# Substitutions in a minibinder against a yeast TCTP homolog

The target is the translationally-controlled tumor protein (TCTP) homolog from Candida glabrata.

Target sequence: MIIYKDIFSGDELLSDAYDINEVDGVIYEADCAMVKVGGDNIDIGANPSTEDGEDDVEDGTEVVNNVVHSFRLQPTGFDKKSFLTYIKGYMKAVKAKLQEKNPDAIPTFEKGAQVYVKKVIGSFKDWEFFTGESMDPDAMVVMLNYREDGTTPFVAIWKHGIDEEKI

Starting binder sequence: PTEEERKAELLRQLKPMQREYVAMLIKKDGGSEAEAERMFERYFRLFLSFSLKQLQNQKRLLAMLIEASQ

A model of the two together, with the target as the first chain:
Amino acid sequence: MIIYKDIFSGDELLSDAYDINEVDGVIYEADCAMVKVGGDNIDIGANPSTEDGEDDVEDGTEVVNNVVHSFRLQPTGFDKKSFLTYIKGYMKAVKAKLQEKNPDAIPTFEKGAQVYVKKVIGSFKDWEFFTGESMDPDAMVVMLNYREDGTTPFVAIWKHGIDEEKI
Amino acid sequence: PTEEERKAELLRQLKPMQREYVAMLIKKDGGSEAEAERMFERYFRLFLSFSLKQLQNQKRLLAMLIEASQ
């Protein structure tokens, strides 16, 4: 089992338990699912109250994204301006790491990142954003969107912003 | 200061920062002050369960987001 950890925070972001596809040479995308967690198996909608008209139970079940829940990703809010500011700083930090460890990857990283960021900005309202568990502002922000079917969520993480840990 | 005293101080500092940032986001989407206050309360309840490290990082994140949004 491979865990994908943030190179800056060490937060666990994703694993190979999910089907991962590489996009533009810079992004790992993984399809997610909406799943039910918590709550009791109580049928409150099918059991109307007695003749006195009283409802007696609430459903405690919560529907969540499986990746967000499993890796304890924390929602964060951006507007377009704050995202552009964040991503410029993040890309600079990743490039500095590549300069030390794999400078030959820098042209591919910069070209692919420019393409993917342009896509995110062009449909910005469709994207959701999450930090890792530690909420480190200098680390990766996981991006979430929906496939063309409008119902299948996916997450996107930066290939050059992770370390793989085999466990 | 104890860890609990440090957390209490961070929460005190975070409260106005979080309120300010949520208000900016909600107003940019055309939302009301009532919607902003409800969203702020929802987020701030999560902070009560955070570790010291998470609260420190949240403060740094909010400071960056507020500055970048201006």

All structures and binding outcomes here are computational predictions, and none comes from an experiment.

## The binder's third helix

What happens when R60M replaces an arginine in helix 3 of the binder? The starting design, which serves as the first baseline, has no reliable placement on the target, so Arg60 has no assignable partner.

The calculation disfavors the substitution, and the baseline stays. The variant cannot be placed reliably either, leaving no contacts to explain the cost of trading a positive charge for a nonpolar chain.

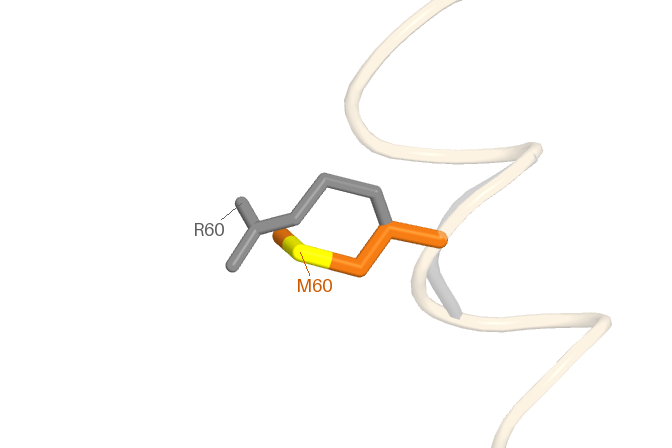
The R60M site, with the old binder laid onto the new pose, shows the old side chain in gray and the new in orange, while target residues, blue in other close-ups, are too distant to draw. Throughout, dashed lines are the polar contacts of just the one model drawn; the description keeps to bonds found in a majority of the models.

How does the binder fare with L61I in helix 3 and Q70R at its tip? Neither Leu61 nor Gln70 has a dependable target contact.

The pair is predicted to be damaging and is dropped. The binder's position remains uncertain. Isoleucine generally suits a helix less well than leucine, but its effect cannot be separated from that of the added charge.

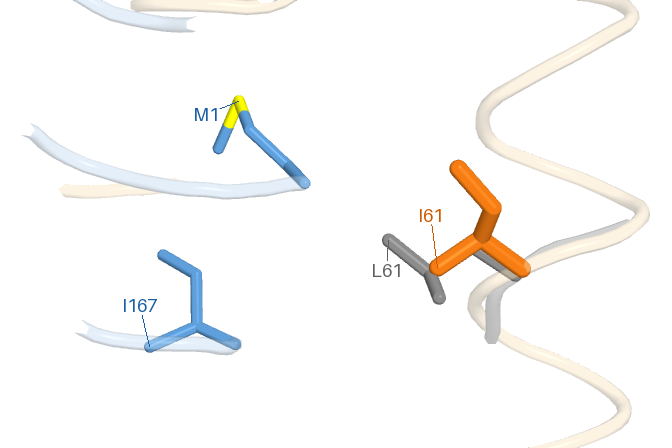
The L61I site, with the old binder laid onto the new pose, is shown with target Met1 and Ile167.

What do Q58Y and S69Y do together? Both put aromatic rings on helix 3 of the binder, replacing polar residues whose partners are undefined.

The substitutions are predicted to be tolerated, with no real gain, and the baseline stands. Although tyrosines offer broad packing surfaces, the model still finds no convincing way to seat the binder.

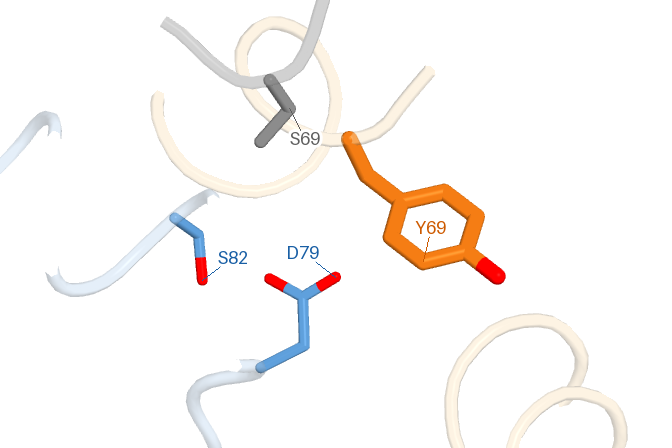
S69Y is shown with target Asp79 and Ser82.

How does the calculation treat L65R, also in helix 3? The binder's Leu65 is hydrophobic and has no established target partner in this baseline.

It is disfavored, so leucine remains. The placement is again unresolved. A charge may be unwelcome on this part of the helix, though no contacts are available to support that idea.

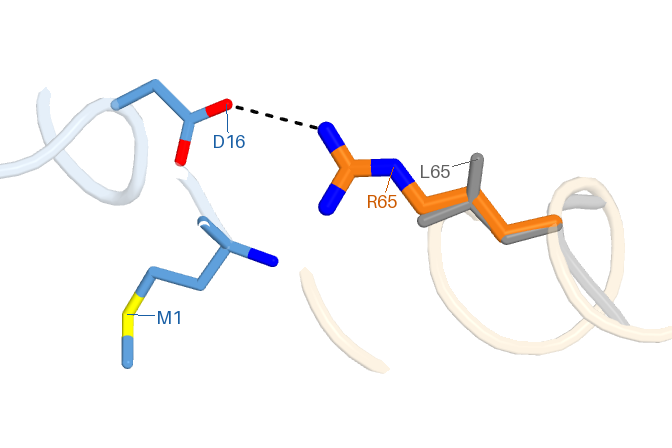
The L65R site, with the old binder laid onto the new pose, is shown with target Met1 and Asp16.

## The binder's first helix

What follows from Y21Q, which exchanges a ring in helix 1 for a slimmer amide? No target contact can be assigned to the binder's Tyr21.

The modelled interface improves greatly, and this variant becomes the baseline. The binder now takes a well-defined position, with Gln21 hydrogen bonding to the backbone of target Gly77. Glycine leaves its backbone accessible, and a flexible amide can probably reach it where a bulky ring fits poorly.

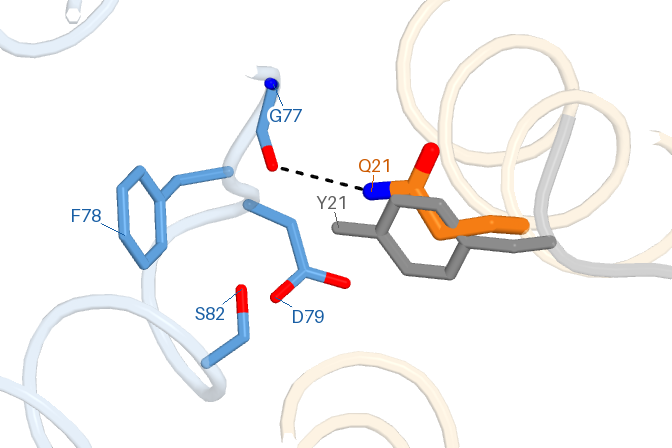
Y21Q is shown with target Gly77, Phe78, Asp79 and Ser82.

What is the effect of reversing a charge with K28E? The binder's Lys28, farther along helix 1, rests against target Asp79.

The substitution is predicted to stabilize the complex and is carried forward. Glu28 still rests against Asp79, now pairing like charges, so the contacts do not explain the gain. One possibility is that the neighboring target Lys80 makes this spot more hospitable to an acid than to another lysine.

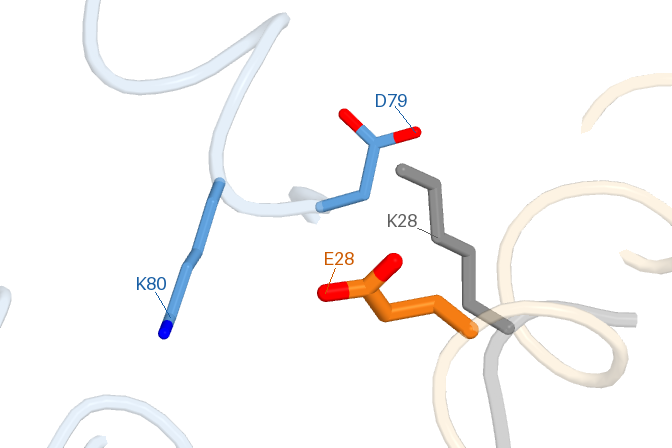
K28E is shown with target Asp79 and Lys80.

## Helix 3 and the target's Met135 loop

How does helix 3 respond to N57R? The binder's Asn57 hydrogen bonds to the backbone of target Ser134 and lies against Met135 and Pro137.

The modelled interface deteriorates sharply, and Asn57 stays. Arg57 keeps the hydrogen bond and the Met135 contact, but touches Asp136 in place of Pro137. Elsewhere, binder Phe50 leaves target Gln74, and binder Gln54 loses its hydrogen bond to the backbone of target Glu133. The longer side chain seems to disturb the fit of its neighbors.

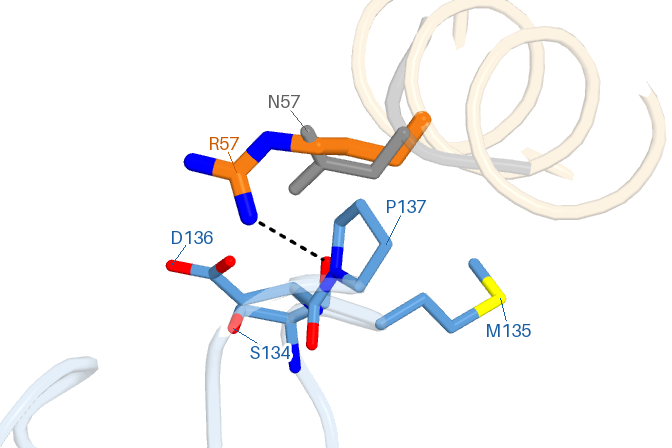
N57R is shown with target Ser134, Met135, Asp136 and Pro137.

What about Q54I, one turn earlier in the same helix? The binder's Gln54 hydrogen bonds to the backbone of target Glu133 and contacts Met135.

This substitution is predicted to be severely damaging and is not kept. The binder no longer has a trustworthy position at all. A nonpolar side chain that branches close to its own backbone may be a poor match for the exposed polar groups of this target loop.

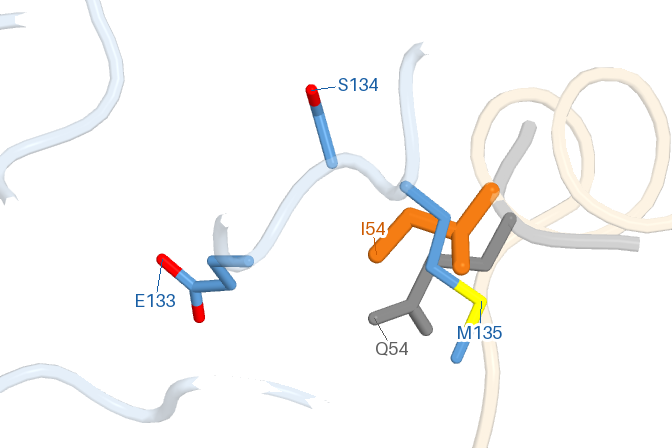
Q54I is shown with target Glu133, Ser134 and Met135.

## Helices 1 and 2

What does P16V do in helix 1? The binder's Pro16 makes no consistent contact with the target.

The calculation strongly disfavors it, and the baseline holds. With valine, the binder's placement becomes uncertain. Direct contacts offer no explanation, but proline may shape helix 1 in a way that presents the residues farther along it to the target.

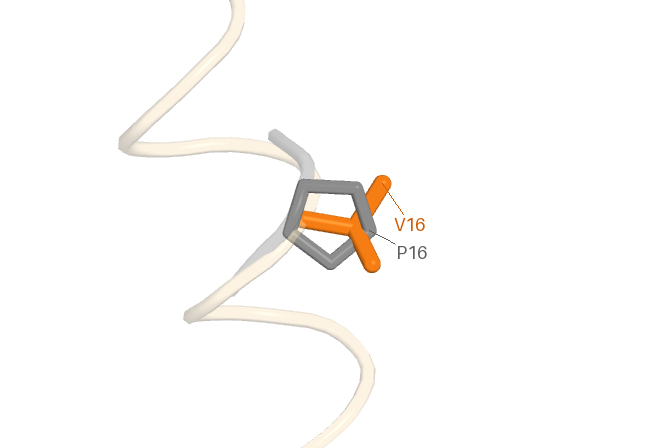
The P16V variant is laid onto the earlier design's pose, with no target residue near enough to draw.

What comes of moving a side-chain branch with L25I? The binder's Leu25, in helix 1, lies across target Gly77, Phe78 and Asp79.

The substitution is predicted to be advantageous and joins the baseline. Ile25 keeps Gly77 and Phe78 but gives up Asp79. Meanwhile, binder Glu28 gains a hydrogen bond to the backbone of target Lys80, and binder Leu65 meets target Ser82. The altered shape plausibly lets the surrounding surfaces settle closer together.

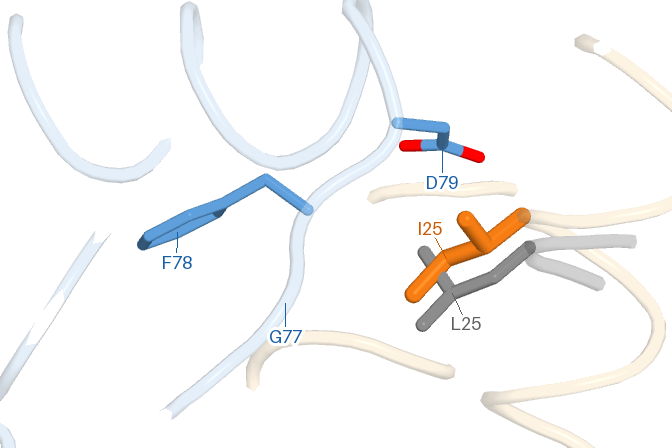
L25I is shown with target Gly77, Phe78 and Asp79.

How do M24L in helix 1 and L46P in helix 2 perform together? The binder's Met24 only grazes target Asp79, while its Leu46 sits against target Pro75.

The modelled interface improves, and both are carried forward. Leu24 still grazes Asp79, Pro46 brushes target Gln74, and binder Tyr43 gains contact with target Gly77. Proline usually disrupts helices, but here a local adjustment may bring Tyr43 closer. Neither substitution is tested alone, so the credit cannot be divided.

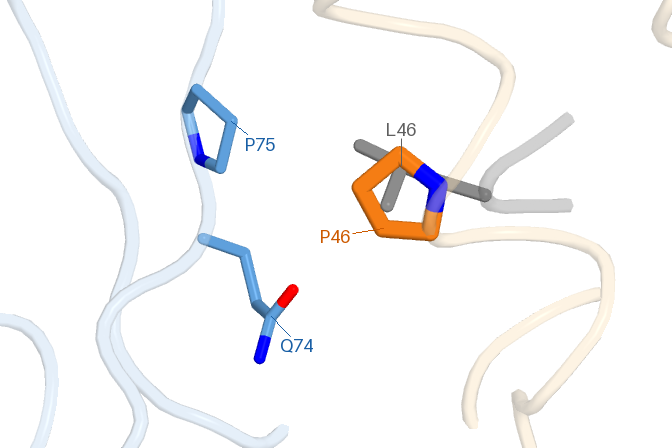
L46P is shown with target Gln74 and Pro75.

## Around the target's Met135 and Pro75

What happens when Q58A shortens a side chain in helix 3? The binder's Gln58 presses against target Met135.

The substitution is predicted to stabilize the complex substantially, giving a new baseline. Ala58 scarcely reaches Met135, and binder Gln54 loses contact with it, but binder Phe47 now meets that methionine. Binder Arg42 and Pro46 also settle against target Pro75. Removing bulk probably lets helix 2 approach and offer Met135 an aromatic partner suited to its nonpolar side chain.

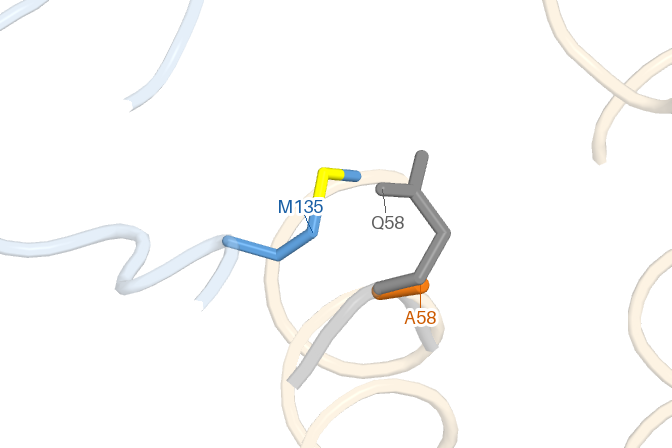
Q58A is shown with target Met135.

How does Q54H compare with this baseline? The binder's Gln54 hydrogen bonds to the backbone of target Glu133 and now leans on Ser134.

The modelled interface is about as good as before, so glutamine is retained. His54 contacts both residues without the hydrogen bond, and binder Ala58 sits more fully against target Met135. That bond therefore appears replaceable, suggesting that isoleucine's earlier penalty owes more to its shape or lack of polarity.

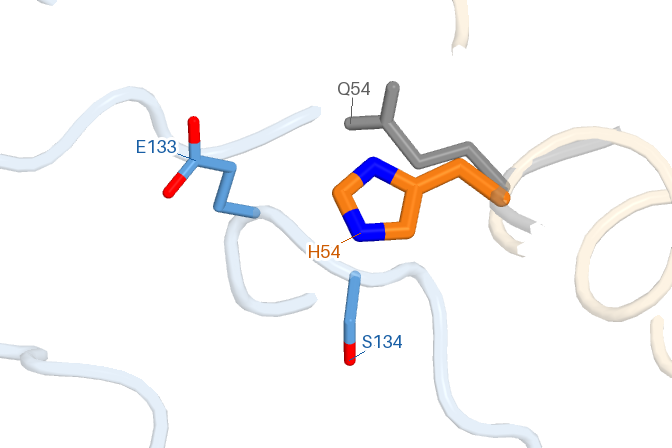
Q54H is shown with target Glu133 and Ser134.

What results from adding hydrophobic bulk to helix 3 with N57F and A68L? The binder's Asn57 hydrogen bonds to the backbone of target Ser134 and contacts Met135, Asp136 and Pro137. Its Ala68 rests on target Ser82 and Thr85.

The pair is predicted to destabilize the complex greatly and is discarded. Phe57 covers the same residues but lacks the hydrogen bond, Leu68 additionally reaches target Tyr86, and binder Gln54 parts from Ser134. Crowding at position 57 would fit both this result and N57R, although A68L may share the blame.

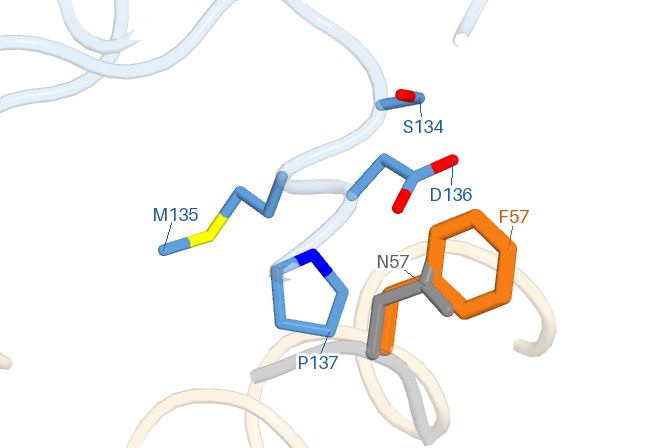
N57F is shown with target Ser134, Met135, Asp136 and Pro137.

Where does R42S leave the design? The binder's Arg42, in helix 2, lies against target Pro75 and forms a salt bridge with target Glu128.

The substitution is predicted to be tolerated, and the baseline keeps arginine. Ser42 has no salt bridge and only skims Pro75. The ion pair may contribute little overall, as is common when water competes for charged groups.

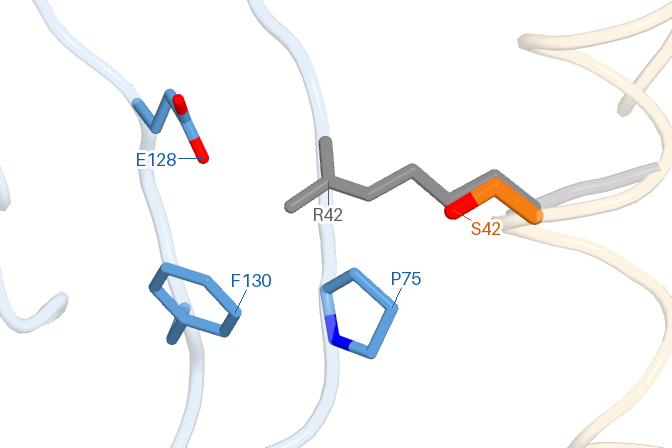
R42S is shown with target Pro75, Glu128 and Phe130.

What is the effect of adding a hydroxyl with F47Y? The binder's Phe47, also in helix 2, contacts target Met135.

The calculation shows no clear preference, and Phe47 remains. Tyr47 makes only glancing contact with Met135. Close packing by this particular ring appears dispensable, perhaps because other binder residues also surround the methionine.

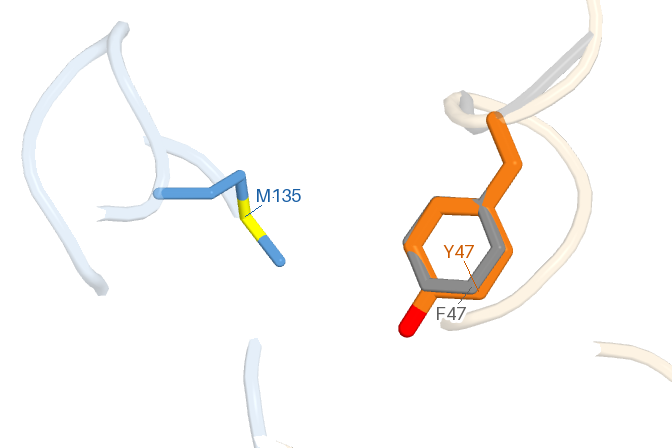
F47Y is shown with target Met135.

How does the same exchange play out as F50Y, in the loop between helices 2 and 3? The binder's Phe50 lies against target Gln74 and Met135.

The predicted effect is roughly neutral, leaving the baseline unchanged. Tyr50 keeps both contacts and adds a hydrogen bond to Gln74, while binder Phe47 loses contact with Met135. The gain and the loss may offset each other.

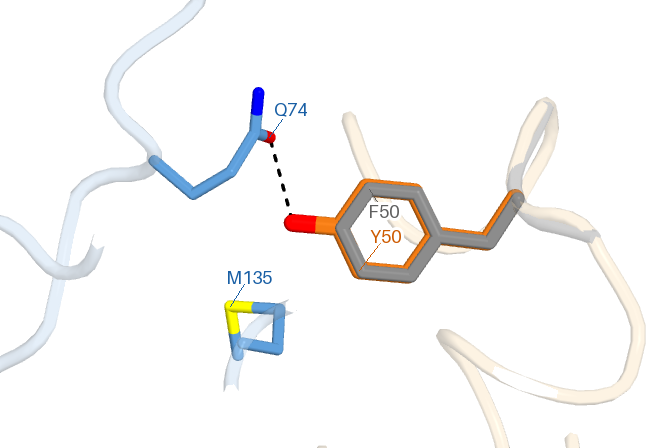
F50Y is shown with target Gln74 and Met135.

## The whole interface

The best design of the series carries Y21Q, M24L, L25I, K28E, L46P and Q58A, and the calculation favors it over the start by a wide margin.

Final binder sequence: PTEEERKAELLRQLKPMQREQVALIIKEDGGSEAEAERMFERYFRPFLSFSLKQLQNAKRLLAMLIEASQ

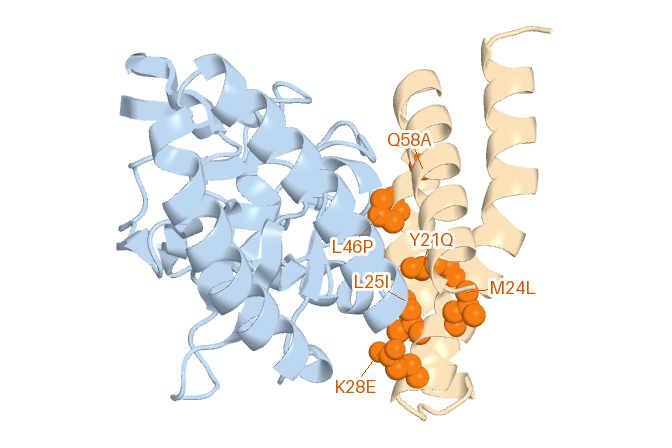
The final complex has the target in pale blue and the binder in pale orange, with side chains that differ from the start as orange spheres.

The predictions favor a binder that spans the target's Gln74–Asp79 and Glu133–Asp138 loops. Against the first, they prefer a slim amide at binder position 21 to reach the Gly77 backbone, isoleucine at 25 against Gly77 and Phe78, and glutamate at 28 by the Lys80 backbone. Binder Tyr43 and Pro46 cover target Pro75.

Against the second loop, they favor glutamine or histidine at binder position 54, a compact asparagine at 57 for the Ser134 backbone, and a small residue at 58, which seems to leave room around Met135. Either phenylalanine or tyrosine serves at 47 or 50, and the salt bridge from 42 appears optional. In the final model, binder Arg60, Leu61 and Met64 gather around target Pro137, Arg60 pairs with target Asp138, and Leu65 meets target Phe78, though none is varied in this pose.

The calculations argue against tyrosine at binder position 21, isoleucine at 54, valine in place of Pro16, and added bulk at 57, whether as arginine alone or as phenylalanine alongside Leu68.